# Side-chain swaps in a nanobody against lipoprotein LprG

The target is lipoprotein LprG from Pseudonocardiaceae.

Target sequence: MKRAIALVALLLAGCADAPQPRSLSTGEAERLALVRFTNYTAKSAKFLADIPSPGGKLLLTGRVDFVDHLGYAAMRTEGRDDPASAGLLQWNLSRLAYLTNPATEPVDPPPDGDWQIRPFQEAGSEIDGALRLLVNLAADRPDNAQLLQQSSARWLRKDNVGGVGVDVLEGPQQAGKTPSADGARVRYWVDADGRLKRIEARLGDQREFAKFDILGTAPAVAVIPPLAP

Starting nanobody, numbered sequentially along the chain: QWQLVESGGGLVQAGGSLRLSCTASGFTKRNYNMGWYRQTAGNEREWVAWISKRFNTLYADSVKGRFTISRDNAKNTVYLQMNSLKPEDTAVYYCAATKEPLRTLFPEYYWGQGTPVTVSS

Backbone model:
Amino acid sequence: MKRAIALVALLLAGCADAPQPRSLSTGEAERLALVRFTNYTAKSAKFLADIPSPGGKLLLTGRVDFVDHLGYAAMRTEGRDDPASAGLLQWNLSRLAYLTNPATEPVDPPPDGDWQIRPFQEAGSEIDGALRLLVNLAADRPDNAQLLQQSSARWLRKDNVGGVGVDVLEGPQQAGKTPSADGARVRYWVDADGRLKRIEARLGDQREFAKFDILGTAPAVAVIPPLAP
Amino acid sequence: QWQLVESGGGLVQAGGSLRLSCTASGFTKRNYNMGWYRQTAGNEREWVAWISKRFNTLYADSVKGRFTISRDNAKNTVYLQMNSLKPEDTAVYYCAATKEPLRTLFPEYYWGQGTPVTVSS
């Protein structure tokens, strides 16, 4: 038997060192720059979200229309079975609507009911930040890859999401500010084609990242009357 | 000043029935979802039954088929009809009103004082 085991161990020399965060390569910057455009061309996405907040973790199962900037989700508080802690959310760029409802997924068509509506708040809660993030995940053209490569954005590691190989990319920190000890507030899981598979974001004052899994295209959202134009 | 007052608790033998009432004073209940909850010493309050403003009902698995929640908005009252009672149903029963939790999206509860129920073997 050859010394193939020793040669295989040498070929795995990378096991001796964990990958270190580094600047984006040209290709990584190009793929990060495509993320919002690939969402725009896909037009919609299904998603799952885990949103830390002072009152507990909110769990959303929903979908977003990137063209009409409209979201629809079922929400519940983690660890609770009480119907009072479950509901349906619809939102657009400026307002959200909520209805207490035991559904675990969006109900189609949206049920009639006393949908309660408010504008997004300026000093918004974690949920407001999450809902705004979702309807703003698309742009009608790629971002500037050269600016991203020249920014504080970093490659963190390779990963796998649902059997798909991805790179984990940390977004840039705000220009002219001292880099935070905690790193940037947003991380992207991006495949080889510039498709977003996961995003993590710190929302409000939470240090724990909210997590958003992007699960492919979604059916249309029927707009409830209080949110209709 | 408004409040929620439960009544109808007491001692009953296993297999028996009780009807709990929850009456609001000082406001109308029609704008609230209503629920019944129960609590034993040293334990967290457990959801039992819920009724929406639109009369949709939900029940915890442990009480399905035995308990019925209803509301009479004209009397500003919510009821819990409890049939086929078991010793495990022994608890203090609380009525609660909930508003749609618009600001935080976490439920806000308005509790009654509770009415004790004891189910003897």

All structures and effects on binding described here are computed predictions, not measurements.

## 1. Phe55Gly

Binder Phe55, in CDR2, has no stable contact with the target. For Phe55Gly, predicted binding is about steady. Glycine makes no contact either, suggesting that the ring is dispensable. The starting design remains the reference.

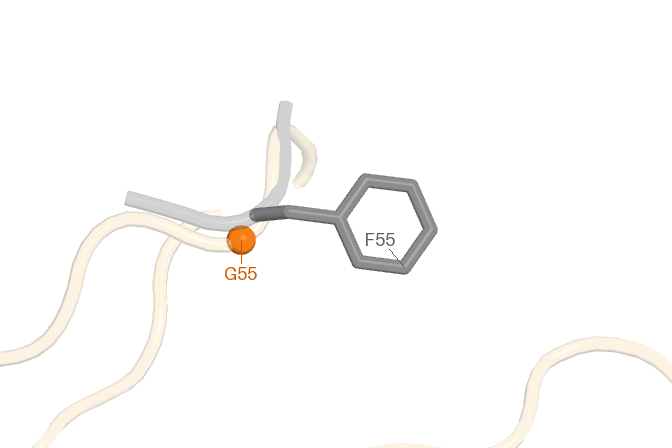
Phe55Gly, with the old side chain gray and the new residue orange; target residues, blue in other close-ups, are too distant to appear. The close-ups each come from a single predicted structure, whose polar contacts are dashed; the text follows the consensus of the predictions, so the two can differ.

## 2. Leu58Tyr

Binder Leu58, also in CDR2, rests against target Pro83 and Pro102. The predicted effect of Leu58Tyr is favorable for binding, and this mutant becomes the reference.

Tyrosine touches the same prolines, and its flat aromatic face probably fits their rings better than a branched chain does. Elsewhere, binder Trp50 gains contact with target Ala84 and binder Tyr109 with target Arg80, while binder Glu100 loses its packing against target Thr100 and its hydrogen bond to that residue's backbone.

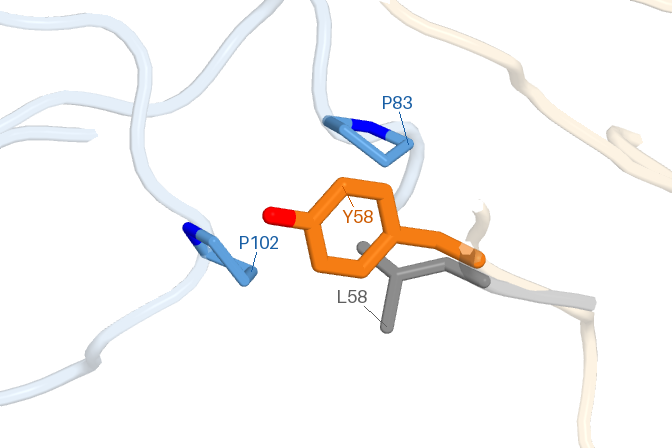
Leu58Tyr with target Pro83 and Pro102.

## 3. Glu100Val

In CDR3, binder Glu100 lies against target Tyr98 and still hydrogen-bonds to the side chain of target Thr100. For Glu100Val, the model expects binding to rise, and the swap is carried forward.

Valine keeps the Tyr98 contact and gives up the hydrogen bond. Nearby, binder Leu102 gains contact with target Ile117, and binder Pro101 leaves target Tyr98. A compact nonpolar group may suit this site because it avoids the cost of stripping water from a carboxylate.

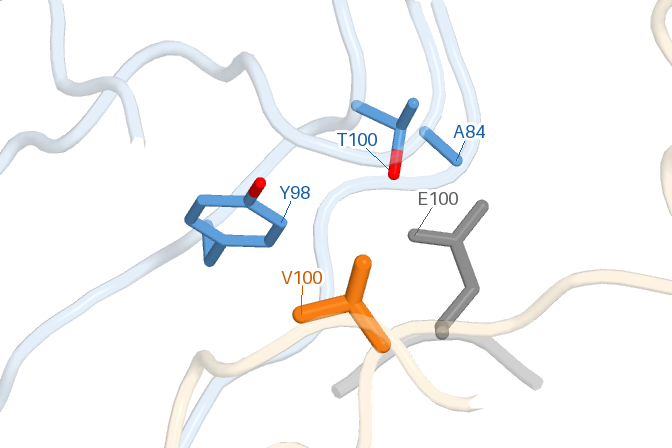
Glu100Val with target Ala84, Tyr98 and Thr100.

## 4. Pro101Asn

Binder Pro101, in CDR3, now has no lasting target contact. When Pro101Asn is put into the binder, predicted affinity rises, making Leu58Tyr + Glu100Val + Pro101Asn the reference.

Asparagine has no lasting contact either. However, binder Arg103 gains a backbone hydrogen bond to target Ser125 and binder Arg54 meets target Gly113, while binder Leu102 loses target Ile117. The benefit is probably indirect: removing proline's backbone constraint may let the loop settle more favorably.

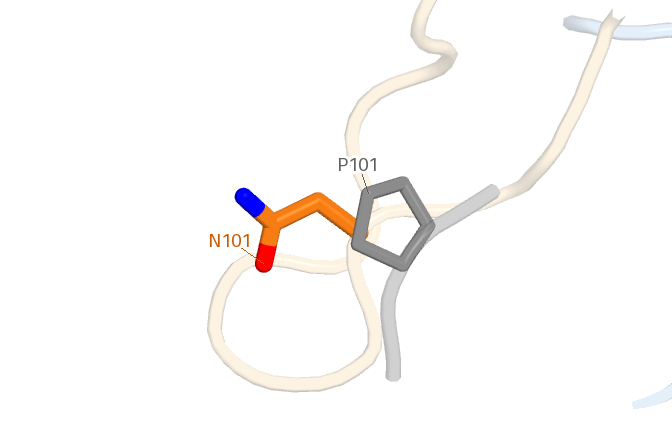
Pro101Asn, with no target residue near enough to draw.

## 5. Leu105Ile

Binder Leu105, in CDR3, sits in a hydrophobic patch formed by target Met75, Leu89, Tyr98 and Ile127. For Leu105Ile, predicted binding is lower, so the reference stands.

Isoleucine misses Leu89, and contacts of binder Phe106 with target Thr77 and binder Tyr109 with target Arg80 also lapse. Since leucine and isoleucine are isomers, shape is the likely cause: branching closer to the backbone seems to fill the patch less well.

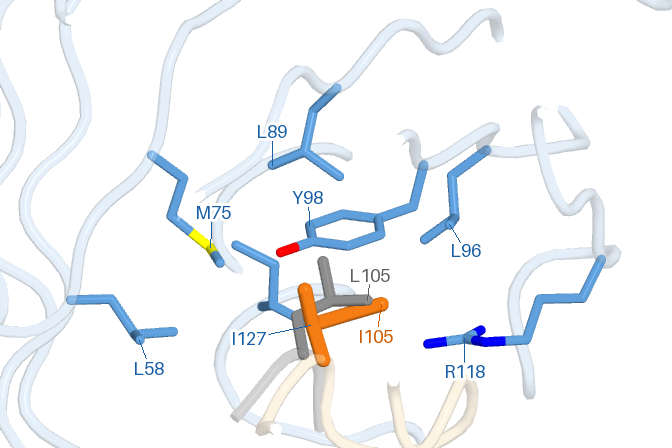
Leu105Ile among target residues including Met75, Leu89, Tyr98 and Ile127.

## 6. Arg54Gly

Binder Arg54, in CDR2, touches target Gly113 and Asp114 and forms a salt bridge with the latter. The computed effect of Arg54Gly is roughly neutral for binding, and the reference keeps arginine. Glycine loses all these contacts. The salt bridge may be worth little because water competes for the charges, or because binder Lys53 also pairs with Asp114.

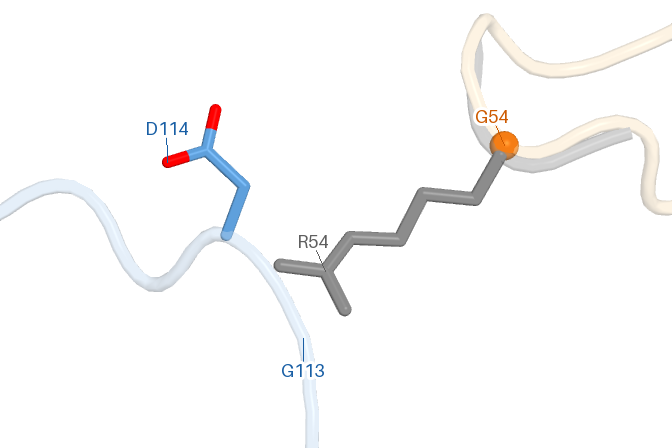
Arg54Gly with target Gly113 and Asp114.

## 7. Leu105Asp

This swap places an acid at binder Leu105, which contacts target Met75, Leu89, Tyr98 and Ile127. For Leu105Asp, the model expects binding to fall sharply, and leucine stays.

Aspartate holds no stable contact. Binder Arg103 also loses its backbone hydrogen bonds to target Arg118 and Ser125, and binder Phe106 loses target Ser53, although binder Leu102 gains target Tyr98. The nonpolar patch probably excludes the charge, disturbing the surrounding loop.

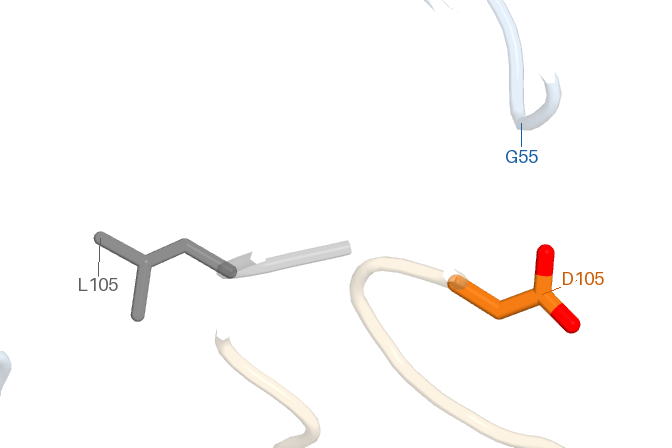
Leu105Asp with target Gly55, the reference binder superimposed on the mutant's pose.

## 8. Asn33Leu

Binder Asn33, in CDR1, only grazes target Thr100. With Asn33Leu in the binder, predicted affinity falls steeply, and the swap is dropped.

Leucine packs against Thr100, but binder Trp47, Tyr58 and Phe106 lose contact with target Asp82, Pro83 and Ser53, respectively. The bulkier nonpolar group may act as a wedge, gaining a local contact at the expense of the wider fit.

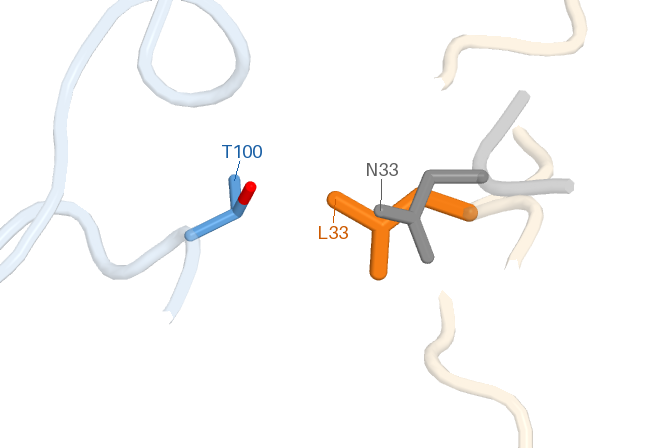
Asn33Leu with target Thr100.

## 9. Arg103Gln

Binder Arg103, in CDR3, makes backbone hydrogen bonds to target Arg118 and Ser125 and a side-chain bond to target Gln121. For Arg103Gln, modelled binding is essentially steady, leaving the reference unchanged. Glutamine loses the Gln121 bond but keeps the backbone bonds, which appear to matter more.

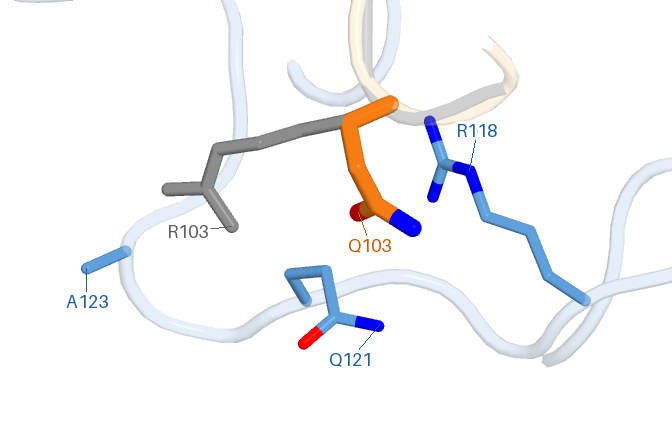
Arg103Gln with target Arg118, Gln121 and Ala123.

## 10. Tyr109Leu

Binder Tyr109, late in CDR3, hydrogen-bonds to target Arg80 and Asp82 and lies against both, as well as target Ala84. The predicted effect of Tyr109Leu is strongly unfavorable for binding, so tyrosine is retained. Leucine merely brushes Arg80. It has no hydroxyl for hydrogen bonding and probably lacks the reach to cover this polar target loop.

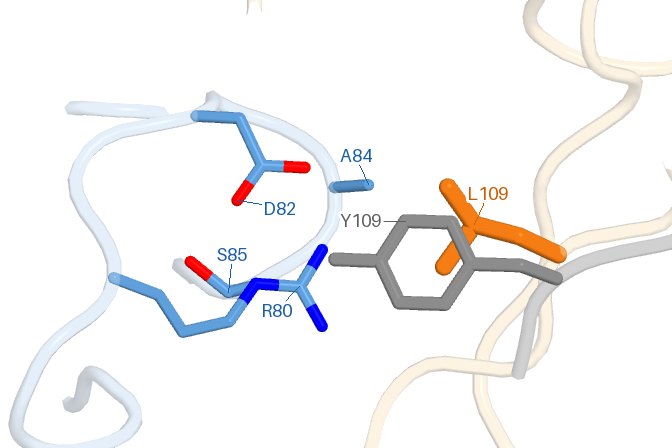
Tyr109Leu with target Arg80, Asp82, Ala84 and Ser85.

## 11. Val100Trp

Binder Val100 contacts target Tyr98. For Val100Trp, the model expects binding to fall, and the reference keeps valine. Tryptophan retains Tyr98 and adds target Ser85, so the contacts alone do not explain the result. Its large ring may crowd a space that valine fits comfortably.

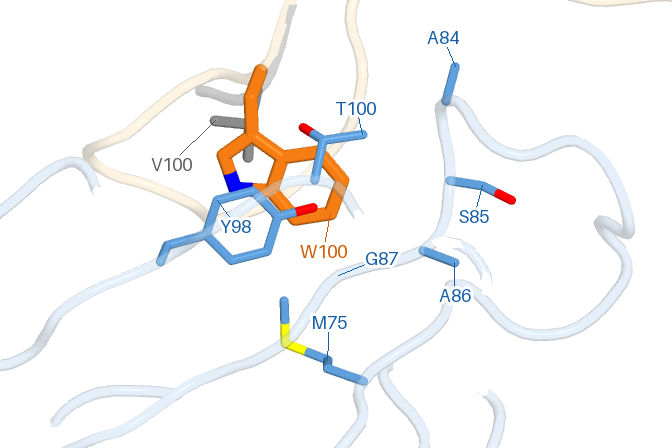
Val100Trp among target residues including Met75, Ser85, Tyr98 and Thr100.

## 12. Arg103His

Histidine replaces binder Arg103, which bonds to target Gln121 through its side chain and has backbone bonds to target Arg118 and Ser125. When Arg103His is introduced, predicted affinity roughly holds, and the reference stands. Like glutamine, histidine preserves only the backbone bonds, strengthening the inference that the side chain is secondary here.

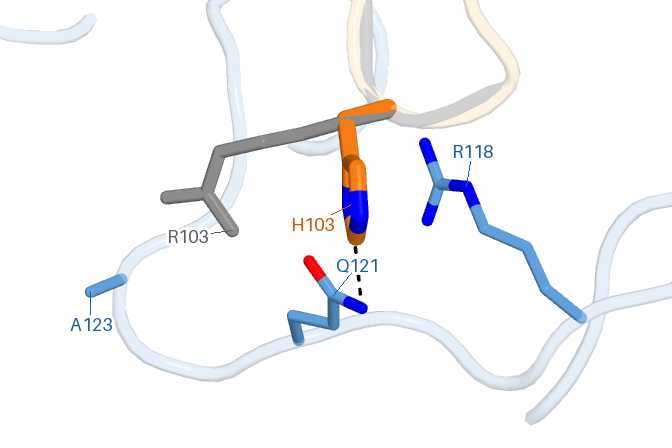
Arg103His with target Arg118, Gln121 and Ala123.

## 13. Tyr109Lys

Lysine replaces binder Tyr109, the partner of target Arg80, Asp82 and Ala84. For Tyr109Lys, predicted binding is far lower, and the swap is not kept.

Lysine forms a salt bridge with Asp82 but loses the ring's packing and the bond to Arg80. The salt bridge from binder Arg54 to target Asp114 and the backbone bond from binder Arg103 to target Ser125 also disappear. Together with Tyr109Leu, this suggests that neither charge nor hydrophobicity alone replaces a ring bearing a hydroxyl.

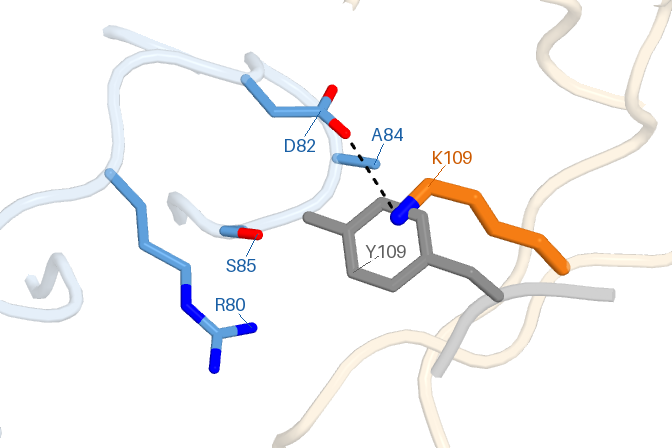
Tyr109Lys with target Arg80, Asp82, Ala84 and Ser85.

## 14. Leu102Tyr

Binder Leu102, in CDR3, lies along target strand residues Gln116 and Arg118, with a backbone hydrogen bond to the latter. The computed effect of Leu102Tyr is about neutral for binding, so the reference is unchanged.

Tyrosine keeps that bond and the Gln116 contact, trading packing against Arg118 for target Tyr98. Binder Lys53 loses its salt bridge to target Asp114. The preserved backbone bond may explain the tolerance.

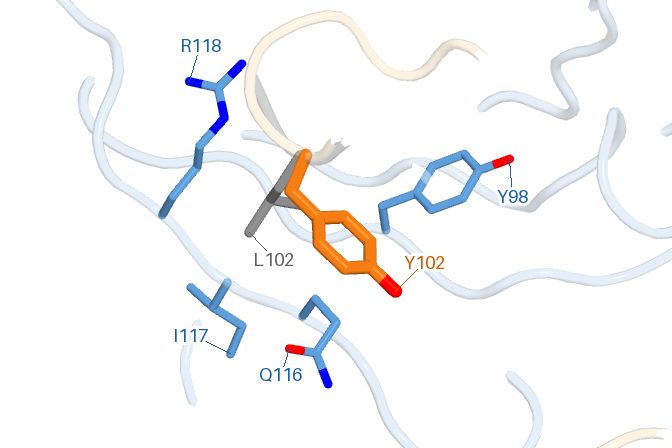
Leu102Tyr with target Tyr98, Gln116, Ile117 and Arg118.

## 15. Phe106Leu

Binder Phe106, in CDR3, covers target Ser53, Gly55, Gly56, Lys57, Leu58 and Thr77. For Phe106Leu, the model expects binding to hold, and the reference keeps phenylalanine. Leucine retains target Gly55, Gly56 and Leu58, while binder Pro107 gains target Arg80. Covering this smaller area with a nonpolar group appears sufficient.

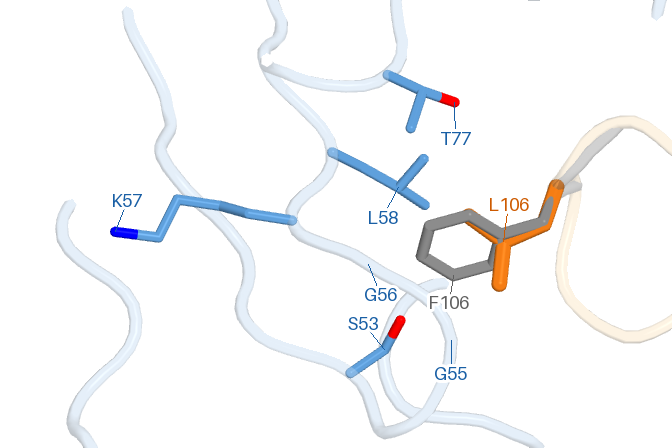
Phe106Leu with target Ser53, Gly55, Gly56, Lys57, Leu58 and Thr77.

## The resulting design and the target's preferences

The best design is Leu58Tyr + Glu100Val + Pro101Asn. It is predicted to bind far better than the start, with a confidently modelled interface.

Final sequence: QWQLVESGGGLVQAGGSLRLSCTASGFTKRNYNMGWYRQTAGNEREWVAWISKRFNTYYADSVKGRFTISRDNAKNTVYLQMNSLKPEDTAVYYCAATKVNLRTLFPEYYWGQGTPVTVSS

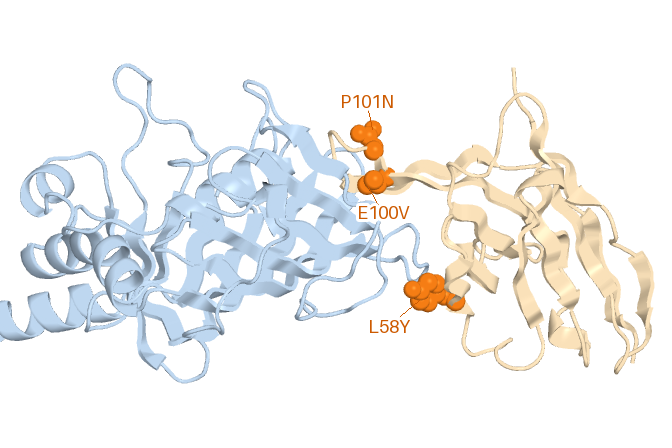
The final complex, with the target pale blue, the binder pale orange and side chains that differ from the start as orange spheres.

The predictions favor a binder anchored by Leu105 in the target's hydrophobic patch and by Tyr109 against target Arg80 and Asp82. Binder Tyr37, Trp47 and Trp50 also contact the target loop around Asp82, although no swap tests them. Around these anchors, the predictions favor tyrosine at binder position 58 against the target prolines, compact nonpolar valine at 100, and asparagine over proline at 101.

Binder positions 102 and 103 tolerate the tested swaps, all of which preserve their backbone hydrogen bonds. Position 106 accepts phenylalanine or leucine, and 54 and 55 each accept glycine. The binder changes to avoid, on these predictions, are an acid or altered branching at 105, loss of tyrosine at 109, and the added bulk of leucine at 33 or tryptophan at 100.